The starting design is an antibody Fv directed at the addiction module toxin RelE from Enterobacterales.

Target: MPELEWKRKADKQLSQIPEPYRSMIRDRIRELRNWPDVEHLVIEKLTDDKEQRRKLVVGNYRVLWKIVKGQPVVIEILEVLRRTSKTYSKR

Starting design: VH: QVQLVQSGAEVKKPGASVKVSCKASGYTFTDYFIHWVRQAPGQGLEWMGRIELELEIPKYAPRLQDRVTMTRDTSTSTVYMELSSLRSEDTAVYYCARFNFNGRPGLDVWGQGTTVTVSS VL: DVVMTQSPLSLPVTLGQPASISCKSSQSLDNFNDDSGLNWFQQRPGQSPRRLIYKVSSRDSGVPDRFSGSGSGTDFTLKISRVEAEDVGVYYCMQSYQTPYTFGQGTRLEIK

Backbone model:
Amino acid sequence: MPELEWKRKADKQLSQIPEPYRSMIRDRIRELRNWPDVEHLVIEKLTDDKEQRRKLVVGNYRVLWKIVKGQPVVIEILEVLRRTSKTYSKR
Amino acid sequence: QVQLVQSGAEVKKPGASVKVSCKASGYTFTDYFIHWVRQAPGQGLEWMGRIELELEIPKYAPRLQDRVTMTRDTSTSTVYMELSSLRSEDTAVYYCARFNFNGRPGLDVWGQGTTVTVSS
Amino acid sequence: DVVMTQSPLSLPVTLGQPASISCKSSQSLDNFNDDSGLNWFQQRPGQSPRRLIYKVSSRDSGVPDRFSGSGSGTDFTLKISRVEAEDVGVYYCMQSYQTPYTFGQGTRLEIK
């Protein structure tokens, strides 16, 4: 239903990631088109983000994305980043 | 403080409809889903459906999909659940609950419940 | 639909003693991200449900450490290491792996 729109930065970042991780990440990103039927995806929301951005977690990678209302609805893929060295402490 | 506050108790006759409201506060309303769960007297919990709030996309339990409608009003941070063609077995406490995605996935905050009684 | 089956349905416990509640699903809830959609809720008399455990074993905020969850696949367990009077209520497991979300029948915990 939603269309995927790849920002140039995200497209470039993904192309620099070696296989098999590149394909794995791409496949998970394509599943975002099932929004909001995404219970099997790991999605984190950026706290207090005015841009309404979200992260899709794929192993050691994070995909920054957001929903843009419209006809059609668009899911923008903003960045594909490797997890930083920061210790992630969820609770 | 994250809070869900529901509308008050309702008494209805069979065949009528009921519309229960759930007002959210303390967080960005459209960042989360709202789910509805009901509990008949002395019974367990039954999931009724959920609504995604940015795009207003509902999904309903198959048993109820012909009778339930979920909507939202972003200007008042309120979700509504309407159940039509009421029957006596719809007598229950109706709960709204927030679905959290951020590291702690699941129904983390619940409303206080709304008692709906359907009697002749 | 994923069927969730709890046992026992009635659990009388002596104060200070441990309690254990089983929840079994009709299909595996395993997720490739280690994020099984298995949750535990407590409902005290006259109150709304309160989340105790998410992701099988993670305690929600403000939940005492005497509560613990474990399991994988189709078999899950909630344990209370030392039951207190305030623990009286009904306990439900719930799967959020796929819609419709489904609950166990509930386990009524009482002090005997």
């Amino acid at each position: 239903m939603p269309e995927l729109e790849w920002k140039r930065k995200a497209d470039k970042q993904l192309s620099q990631i070696p296989e098999p991780y590149r394909s794995m990440i791409r496949d998970r990103i394509r599943e975002l088109r099932n929004w909001p039927d995404v219970e099997h995806l790991v999605i984190e929301k950026l706290t207090d983000d005015k841009e309404q951005r979200r992260k899709l977690v794929v192993g050691n990678y994070r995909v920054l994305w957001k929903i843009v209302k419209g006809q059609p609805v668009v899911i923008e893929i903003l960045e594909v980043l490797r997890r930083t060295s920061k210790t992630y402490s969820k609770r | 403080q994250v809070q869900l506050v529901q509308s008050g108790a309702e008494v209805k006759k069979p065949g009528a409809s009921v519309k229960v409201s759930c007002k959210a506060s303390g967080y960005t309303f459209t960042d989360y889903f709202i789910h509805w769960v009901r509990q008949a007297p002395g019974q367990g919990l039954e999931w009724m459906g959920r609504i995604e709030l940015e795009l207003e996309i509902p999904k309903y339990a198959p048993r109820l999909q012909d009778r339930v409608t979920m909507t939202r009003d972003t200007s008042t941070s309120t979700v509504y659940m309407e159940l039509s063609s009421l029957r006596s077995e719809d007598t229950a406490v109706y709960y709204c609950a927030r679905f959290n995605f951020n590291g702690r996935p699941g129904l983390d905050v619940w409303g206080q419940g709304t008692t709906v009684t359907v009697s002749s | 639909d994923v069927v969730m089956t709890q046992s026992p349905l009635s659990l009388p416990v002596t104060l200070g003693q441990p309690a254990s509640i089983s929840c079994k699903s009709s299909q595996s809830l395993d997720n490739f991200n280690d994020d099984s959609g298995l949750n535990w809720f407590q409902q005290r008399p006259g109150q709304s449900p309160r989340r105790l455990i998410y992701k099988v074993s993670s305690r929600d905020s403000g939940v005492p450490d005497r509560f613990s969850g474990s399991g994988s696949g189709t078999d899950f367990t909630l344990k209370i290491s030392r039951v207190e009077a305030e623990d009286v209520g009904v306990y439900y497991c719930m799967q959020s792996y796929q819609t419709p979300y489904t609950f166990g029948q509930g386990t009524r915990l009482e002090i005997k």

All structures and outcomes here are computed, and none has been checked by experiment. Numbering is sequential along each chain. Binder residues are marked VH or VL, and unmarked residues belong to RelE.

VH Phe33, VH Arg50, VH Glu52, VH Ile57 and VH Lys59 gather around the target's Trp35–Asp37 loop. VH Glu54 and VH Leu55 meet Lys69, while VH Asp31, VH Phe101 and VH Asn102 lie along the Ile43–Lys45 strand. The light chain touches Arg28, Glu39 and Val42. Each candidate is built on the template, the best design so far, and compared with it.

Q: Is VH p.Ile57Val + VH p.Asn102Tyr predicted to retain, exceed or fall short of the template's binding?

A: It is predicted to fall short. VH Ile57 rests on Pro36, and VH Asn102 touches Glu44 and hydrogen-bonds to the Lys45 backbone. The candidate cannot be placed reliably, so its contacts are unknown, and neither substitution can be singled out.

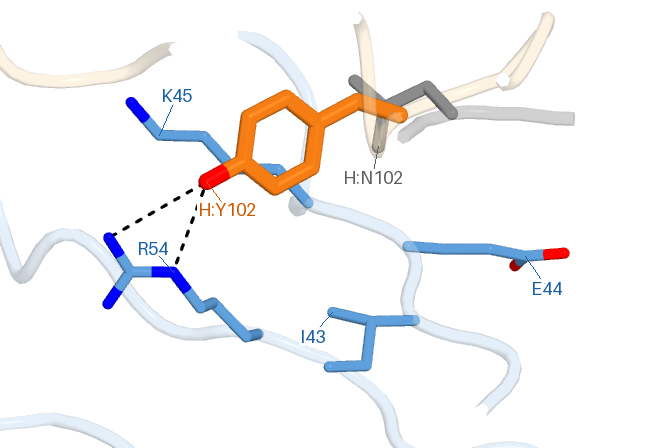
VH p.Asn102Tyr, with the old side chain gray, the new one orange and target residues Ile43, Glu44, Lys45 and Arg54 blue. Throughout, dashed lines are the polar contacts of just the one model drawn; the description keeps to bonds found in a majority of the models.

Q: How does VH p.Glu54Gln affect the binder?

A: It probably outperforms the template by far, and replaces it. This CDR-H2 position keeps its backbone hydrogen bond to Lys69 while its packing shifts from Lys69 to Ile67. VL Tyr101 also gains a hydrogen bond to Glu39. A neutral amide may be easier than a carboxylate to shelter beside hydrophobic Ile67.

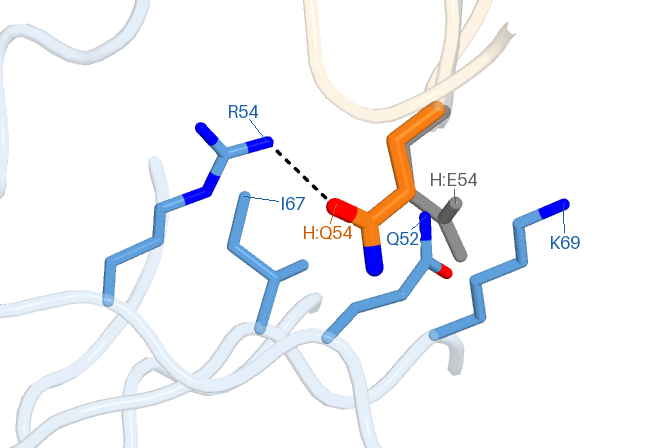
VH p.Glu54Gln near Ile67 and Lys69.

Q: Does VH p.Phe101Asn hold the target more tightly?

A: Seemingly not; its predicted grip loosens greatly. The CDR-H3 phenylalanine lies against Ile43, whereas asparagine only grazes Ile43 and Trp35. VH Asp31 loses its backbone bond to Arg54, and VL Tyr97 its packing on His40. A small polar group presumably covers this hydrophobic patch poorly.

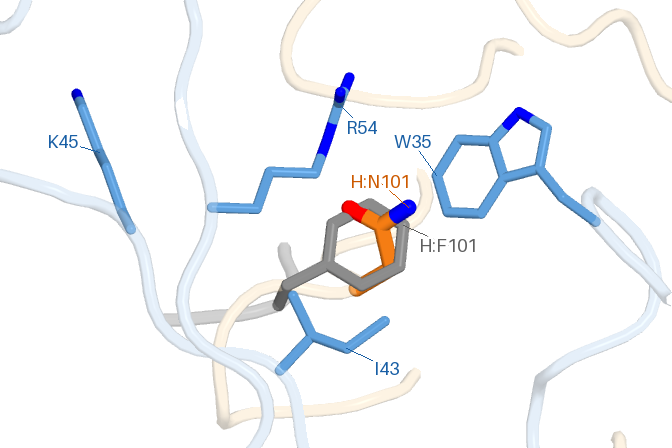
VH p.Phe101Asn near Trp35 and Ile43.

Q: How does VL p.Ser96Met + VL p.Tyr97Phe alter the interaction?

A: The modelled interaction is greatly diminished. In CDR-L3, VL position 96 only brushes Glu39 either way. VL Tyr97 packs against His40 and makes a backbone hydrogen bond to it, but phenylalanine keeps no lasting contact. The hydroxyl may help seat the loop, though methionine could also contribute to the loss.

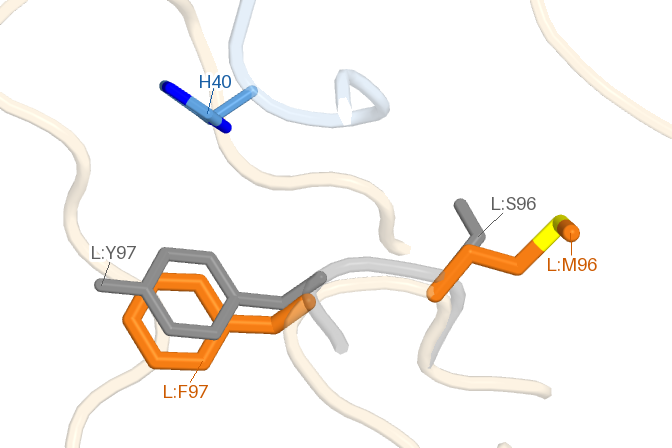
VL p.Ser96Met + VL p.Tyr97Phe with His40.

Q: Does VH p.Gln54Glu + VH p.Phe101Leu retain, exceed or fall short of the template's binding?

A: It is predicted to fall far short. VH Leu101 leans on Trp35 instead of Ile43. VH Glu54 still reaches Ile67 and Lys69, but hydrogen bonds from VH Thr30 to Gln52 and VH Asp31 to Arg54 disappear. Both the restored charge and the missing ring may matter.

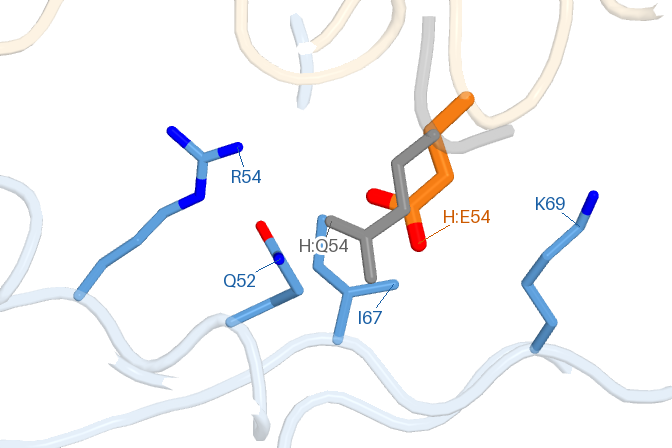
VH p.Gln54Glu near Gln52, Arg54, Ile67 and Lys69.

Q: How does VL p.Thr99Arg compare with the template?

A: It probably underperforms by a wide margin. Threonine hardly reaches Glu39, while arginine forms salt bridges from CDR-L3 to Asp37 and Glu39. However, VH Lys59 loses its own bridge to Asp37, suggesting that arginine competes for an acid that already has partners.

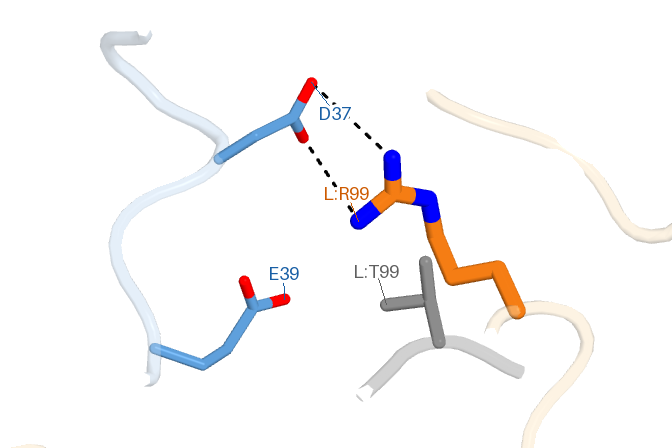
VL p.Thr99Arg near Asp37 and Glu39.

Q: Does VH p.Asp31Gly tighten the hold on RelE?

A: Seemingly not; the predicted grip stays similar, and the template is kept. Glycine gives up packing on Lys45 but makes backbone hydrogen bonds to Gln52 and Arg54, both partners of the aspartate. The main chain may do much of the work at this CDR-H1 position.

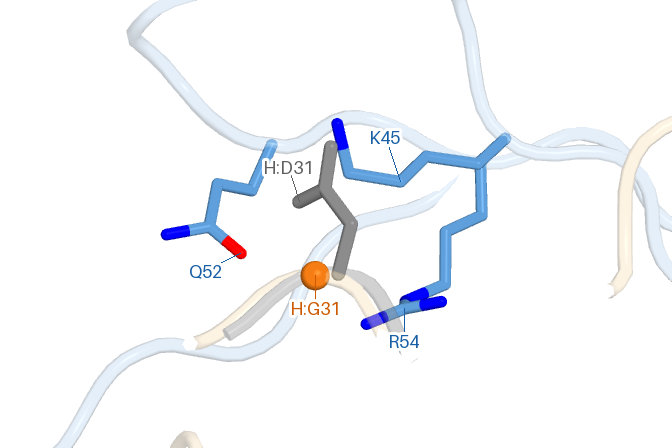
VH p.Asp31Gly near Lys45, Gln52 and Arg54.

Q: What does VH p.Gln54Glu + VL p.Tyr97Ser do to the interaction?

A: It sharply diminishes the computed interaction. Serine gives up the tyrosine's hold on His40 and merely skims Glu39. VH Glu54 gains a salt bridge to Arg54 but leaves Ile67, and the bonds from VH Thr30 to Gln52 and VH Asp31 to Arg54 vanish. The new charge pair apparently cannot offset the combined losses.

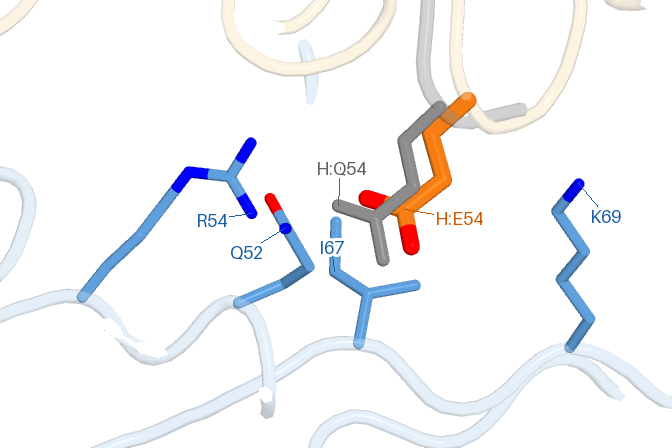
VH p.Gln54Glu with Arg54, Ile67 and Lys69.

Q: Is VH p.Tyr32Glu expected to retain, exceed or fall short of the template's binding?

A: It is expected to exceed it, and becomes the template. Both residues pack from CDR-H1 against Lys45, so the contacts do not explain the gain. Attraction between the acid and the lysine is plausible, although no salt bridge appears between them.

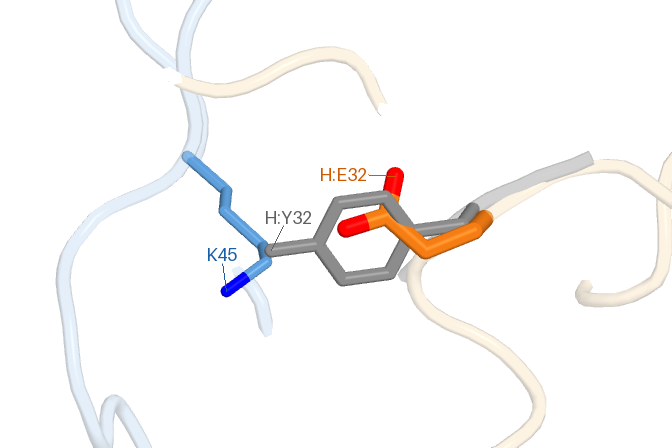
VH p.Tyr32Glu beside Lys45.

Q: How does VH p.Ile57Leu + VH p.Phe101Trp affect the binder?

A: It probably performs far below the template. Leucine keeps the Pro36 contact. Tryptophan meets only Ile43, where this template's phenylalanine also meets Trp35. VH Asn102 stops packing on Lys45, and VL Tyr97 releases His40, although VH Lys59 adds packing on Asp37. The larger ring may crowd the site, but it is not tested alone.

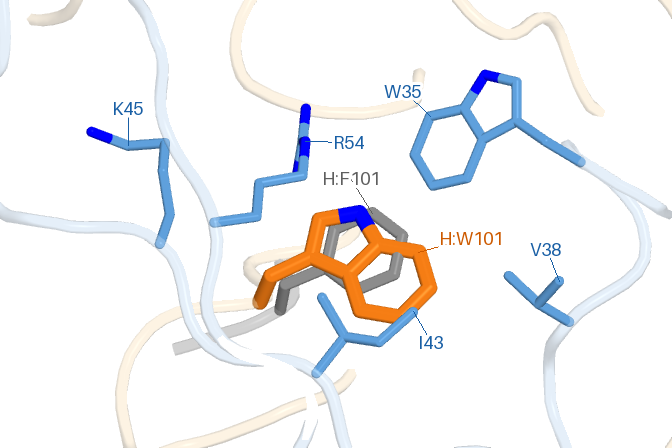
VH p.Phe101Trp near Trp35, Ile43 and Lys45.

Q: With VH Glu32 present, does VH p.Phe101Asn hold on more tightly?

A: Seemingly not; the modelled grip is again much looser. Packing on Trp35 and Ile43 gives way to a hydrogen bond between the asparagine and Lys45 backbones. Bonds to Arg54, Trp35 and His40 break elsewhere, suggesting that the phenyl ring helps seat both chains.

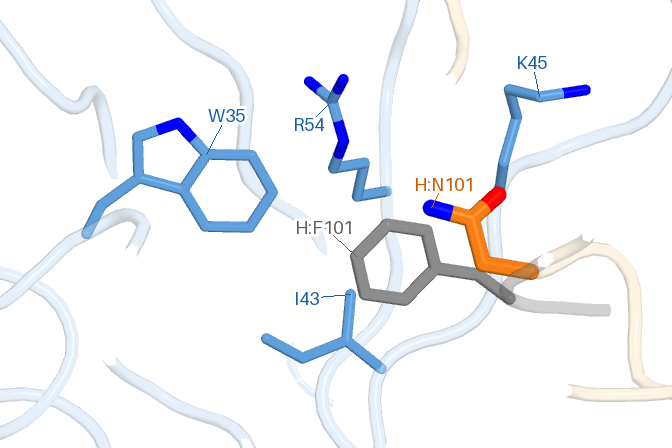
VH p.Phe101Asn with Trp35, Ile43, Lys45 and Arg54.

Q: How does VH p.Asp31Ile + VL p.Thr99Val change the interaction?

A: The predicted interaction is diminished. In this template VH Asp31 forms a salt bridge with Lys45 and hydrogen-bonds to Gln52 and Arg54, whereas isoleucine just grazes Lys45. VL position 99 stays marginal, and VH Asn102 gains contact with Glu44. The lost polar contacts are a likely cause, though neither substitution is isolated.

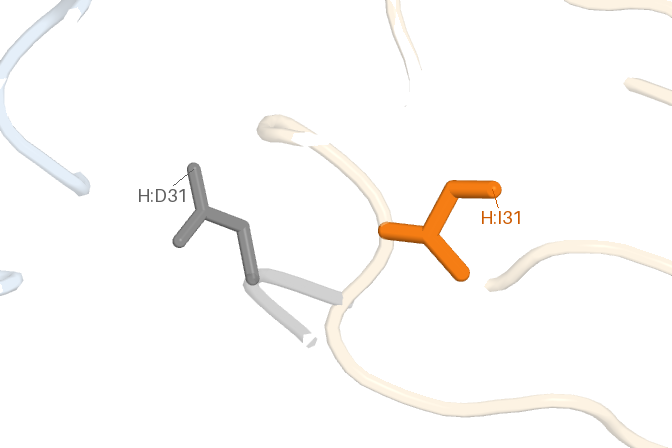
VH p.Asp31Ile, with the old binder overlaid on the new pose and no target residue close enough to draw.

Q: How does VH p.Glu52Gln fare against the template?

A: It probably underperforms heavily. The CDR-H2 glutamate hydrogen-bonds to Trp35 and nestles against Trp35 and Pro36, while the candidate yields no trustworthy placement. Since glutamine is nearly the same size, the carboxylate itself may be needed.

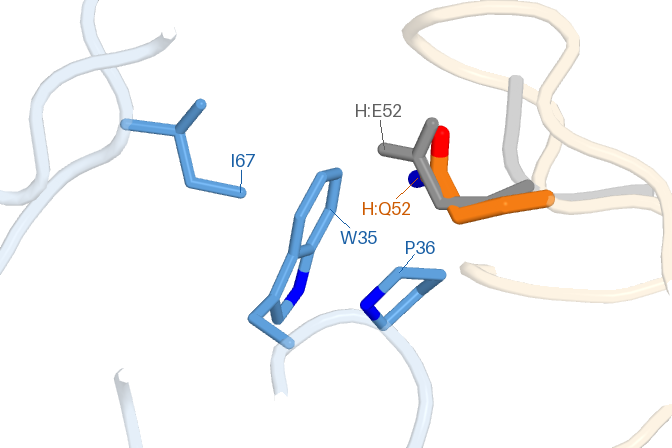
VH p.Glu52Gln near Trp35, Pro36 and Ile67.

Q: Does VH p.Glu52Val grip RelE more firmly?

A: Seemingly not; the predicted hold is far weaker. Valine's side chain cannot accept a hydrogen bond from Trp35, which fits a need for glutamate here. Again, the model is too uncertain to show new contacts.

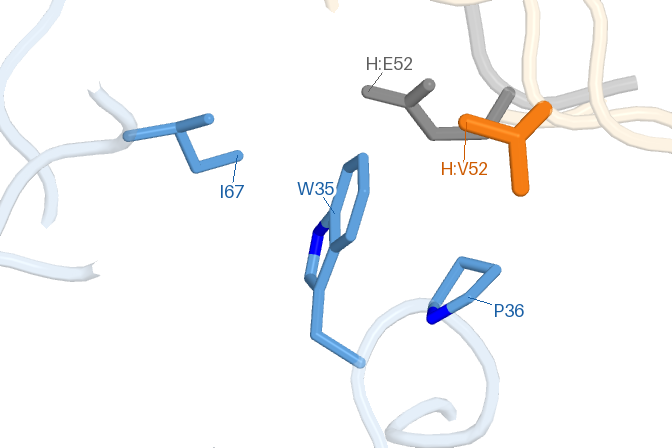
VH p.Glu52Val near Trp35, Pro36 and Ile67.

Q: How does VH p.Phe33Tyr alter the interaction?

A: The computed interaction is greatly diminished. The CDR-H1 ring stays on Trp35 and Pro36, adding contact with Glu39 and a hydrogen bond to the Pro36 backbone. More packing appears elsewhere, but VL Tyr97 loses its backbone bond to His40. Accommodating the hydroxyl may shift the interface, though the contacts do not readily explain so large a drop.

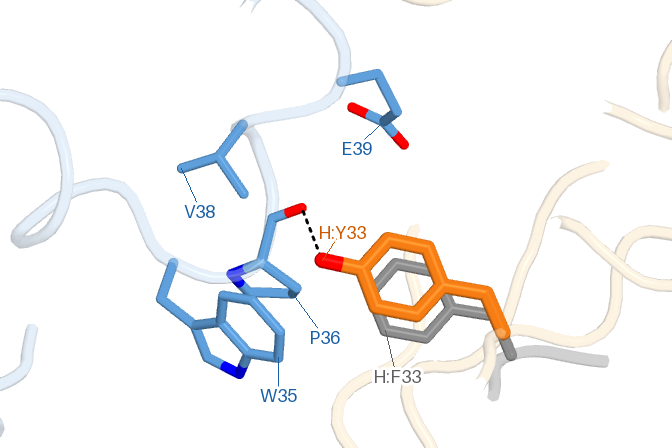
VH p.Phe33Tyr near Trp35, Pro36 and Glu39.

Q: Does VL p.Asn33Glu + VL p.Gly37Leu retain, exceed or fall short of the template's binding?

A: It is predicted to exceed it, and both CDR-L1 substitutions are kept. Where asparagine touches only Val42, glutamate also reaches Val57 and Val58 and hydrogen-bonds to the Gly59 backbone. Leucine brushes Glu39, where glycine has no stable contact. VL Asn31, VL Phe32 and VL Tyr97 all gain contacts with His40. Glutamate's longer reach may help, but the credit belongs to the pair.

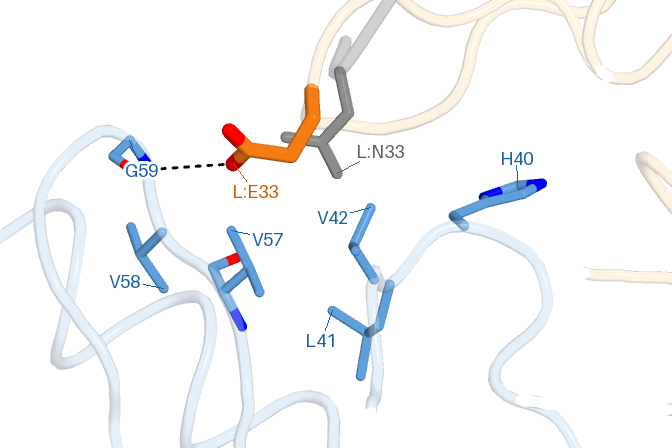
VL p.Asn33Glu near Val42, Val57, Val58 and Gly59.

The best design overall carries VH p.Tyr32Glu + VH p.Glu54Gln + VL p.Asn33Glu + VL p.Gly37Leu. It ranks far above the start, with a confidently predicted interface.

Final design: VH: QVQLVQSGAEVKKPGASVKVSCKASGYTFTDEFIHWVRQAPGQGLEWMGRIELQLEIPKYAPRLQDRVTMTRDTSTSTVYMELSSLRSEDTAVYYCARFNFNGRPGLDVWGQGTTVTVSS VL: DVVMTQSPLSLPVTLGQPASISCKSSQSLDNFEDDSLLNWFQQRPGQSPRRLIYKVSSRDSGVPDRFSGSGSGTDFTLKISRVEAEDVGVYYCMQSYQTPYTFGQGTRLEIK

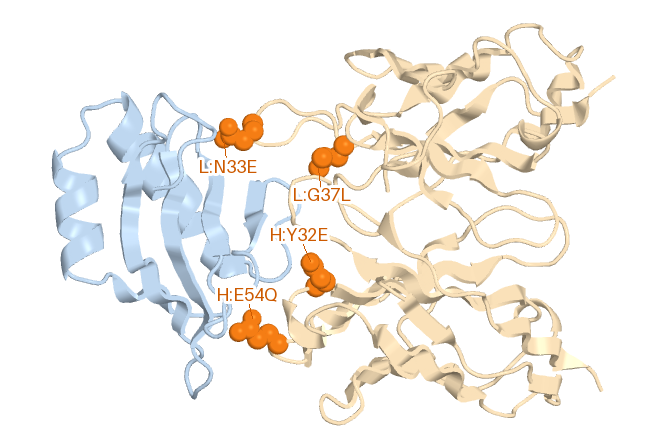
The final complex, with RelE pale blue, the binder pale orange and side chains that differ from the start as orange spheres.

The predictions favor a binder that grips the Trp35–Asp37 loop with VH Phe33 and VH Glu52, pairs Asp37 with VH Arg50 and VH Lys59, and covers Ile43 with VH Phe101. They prefer neutral VH Gln54 beside Ile67 and an acid at VH position 32. VH position 31 accepts aspartate or glycine, both of which bond to Gln52 and Arg54. On the evidence of paired substitutions, they also favor VH Asn102 at the Lys45 backbone, VL Tyr97 against His40, and VL Glu33 reaching Gly59 in the company of VL Leu37.

They disfavor glutamine or valine at VH position 52, tyrosine at VH position 33, arginine at VL position 99 and asparagine at VH position 101, where leucine and tryptophan also fare poorly in combinations. An added salt bridge or hydrogen bond is best judged alongside the contacts it displaces.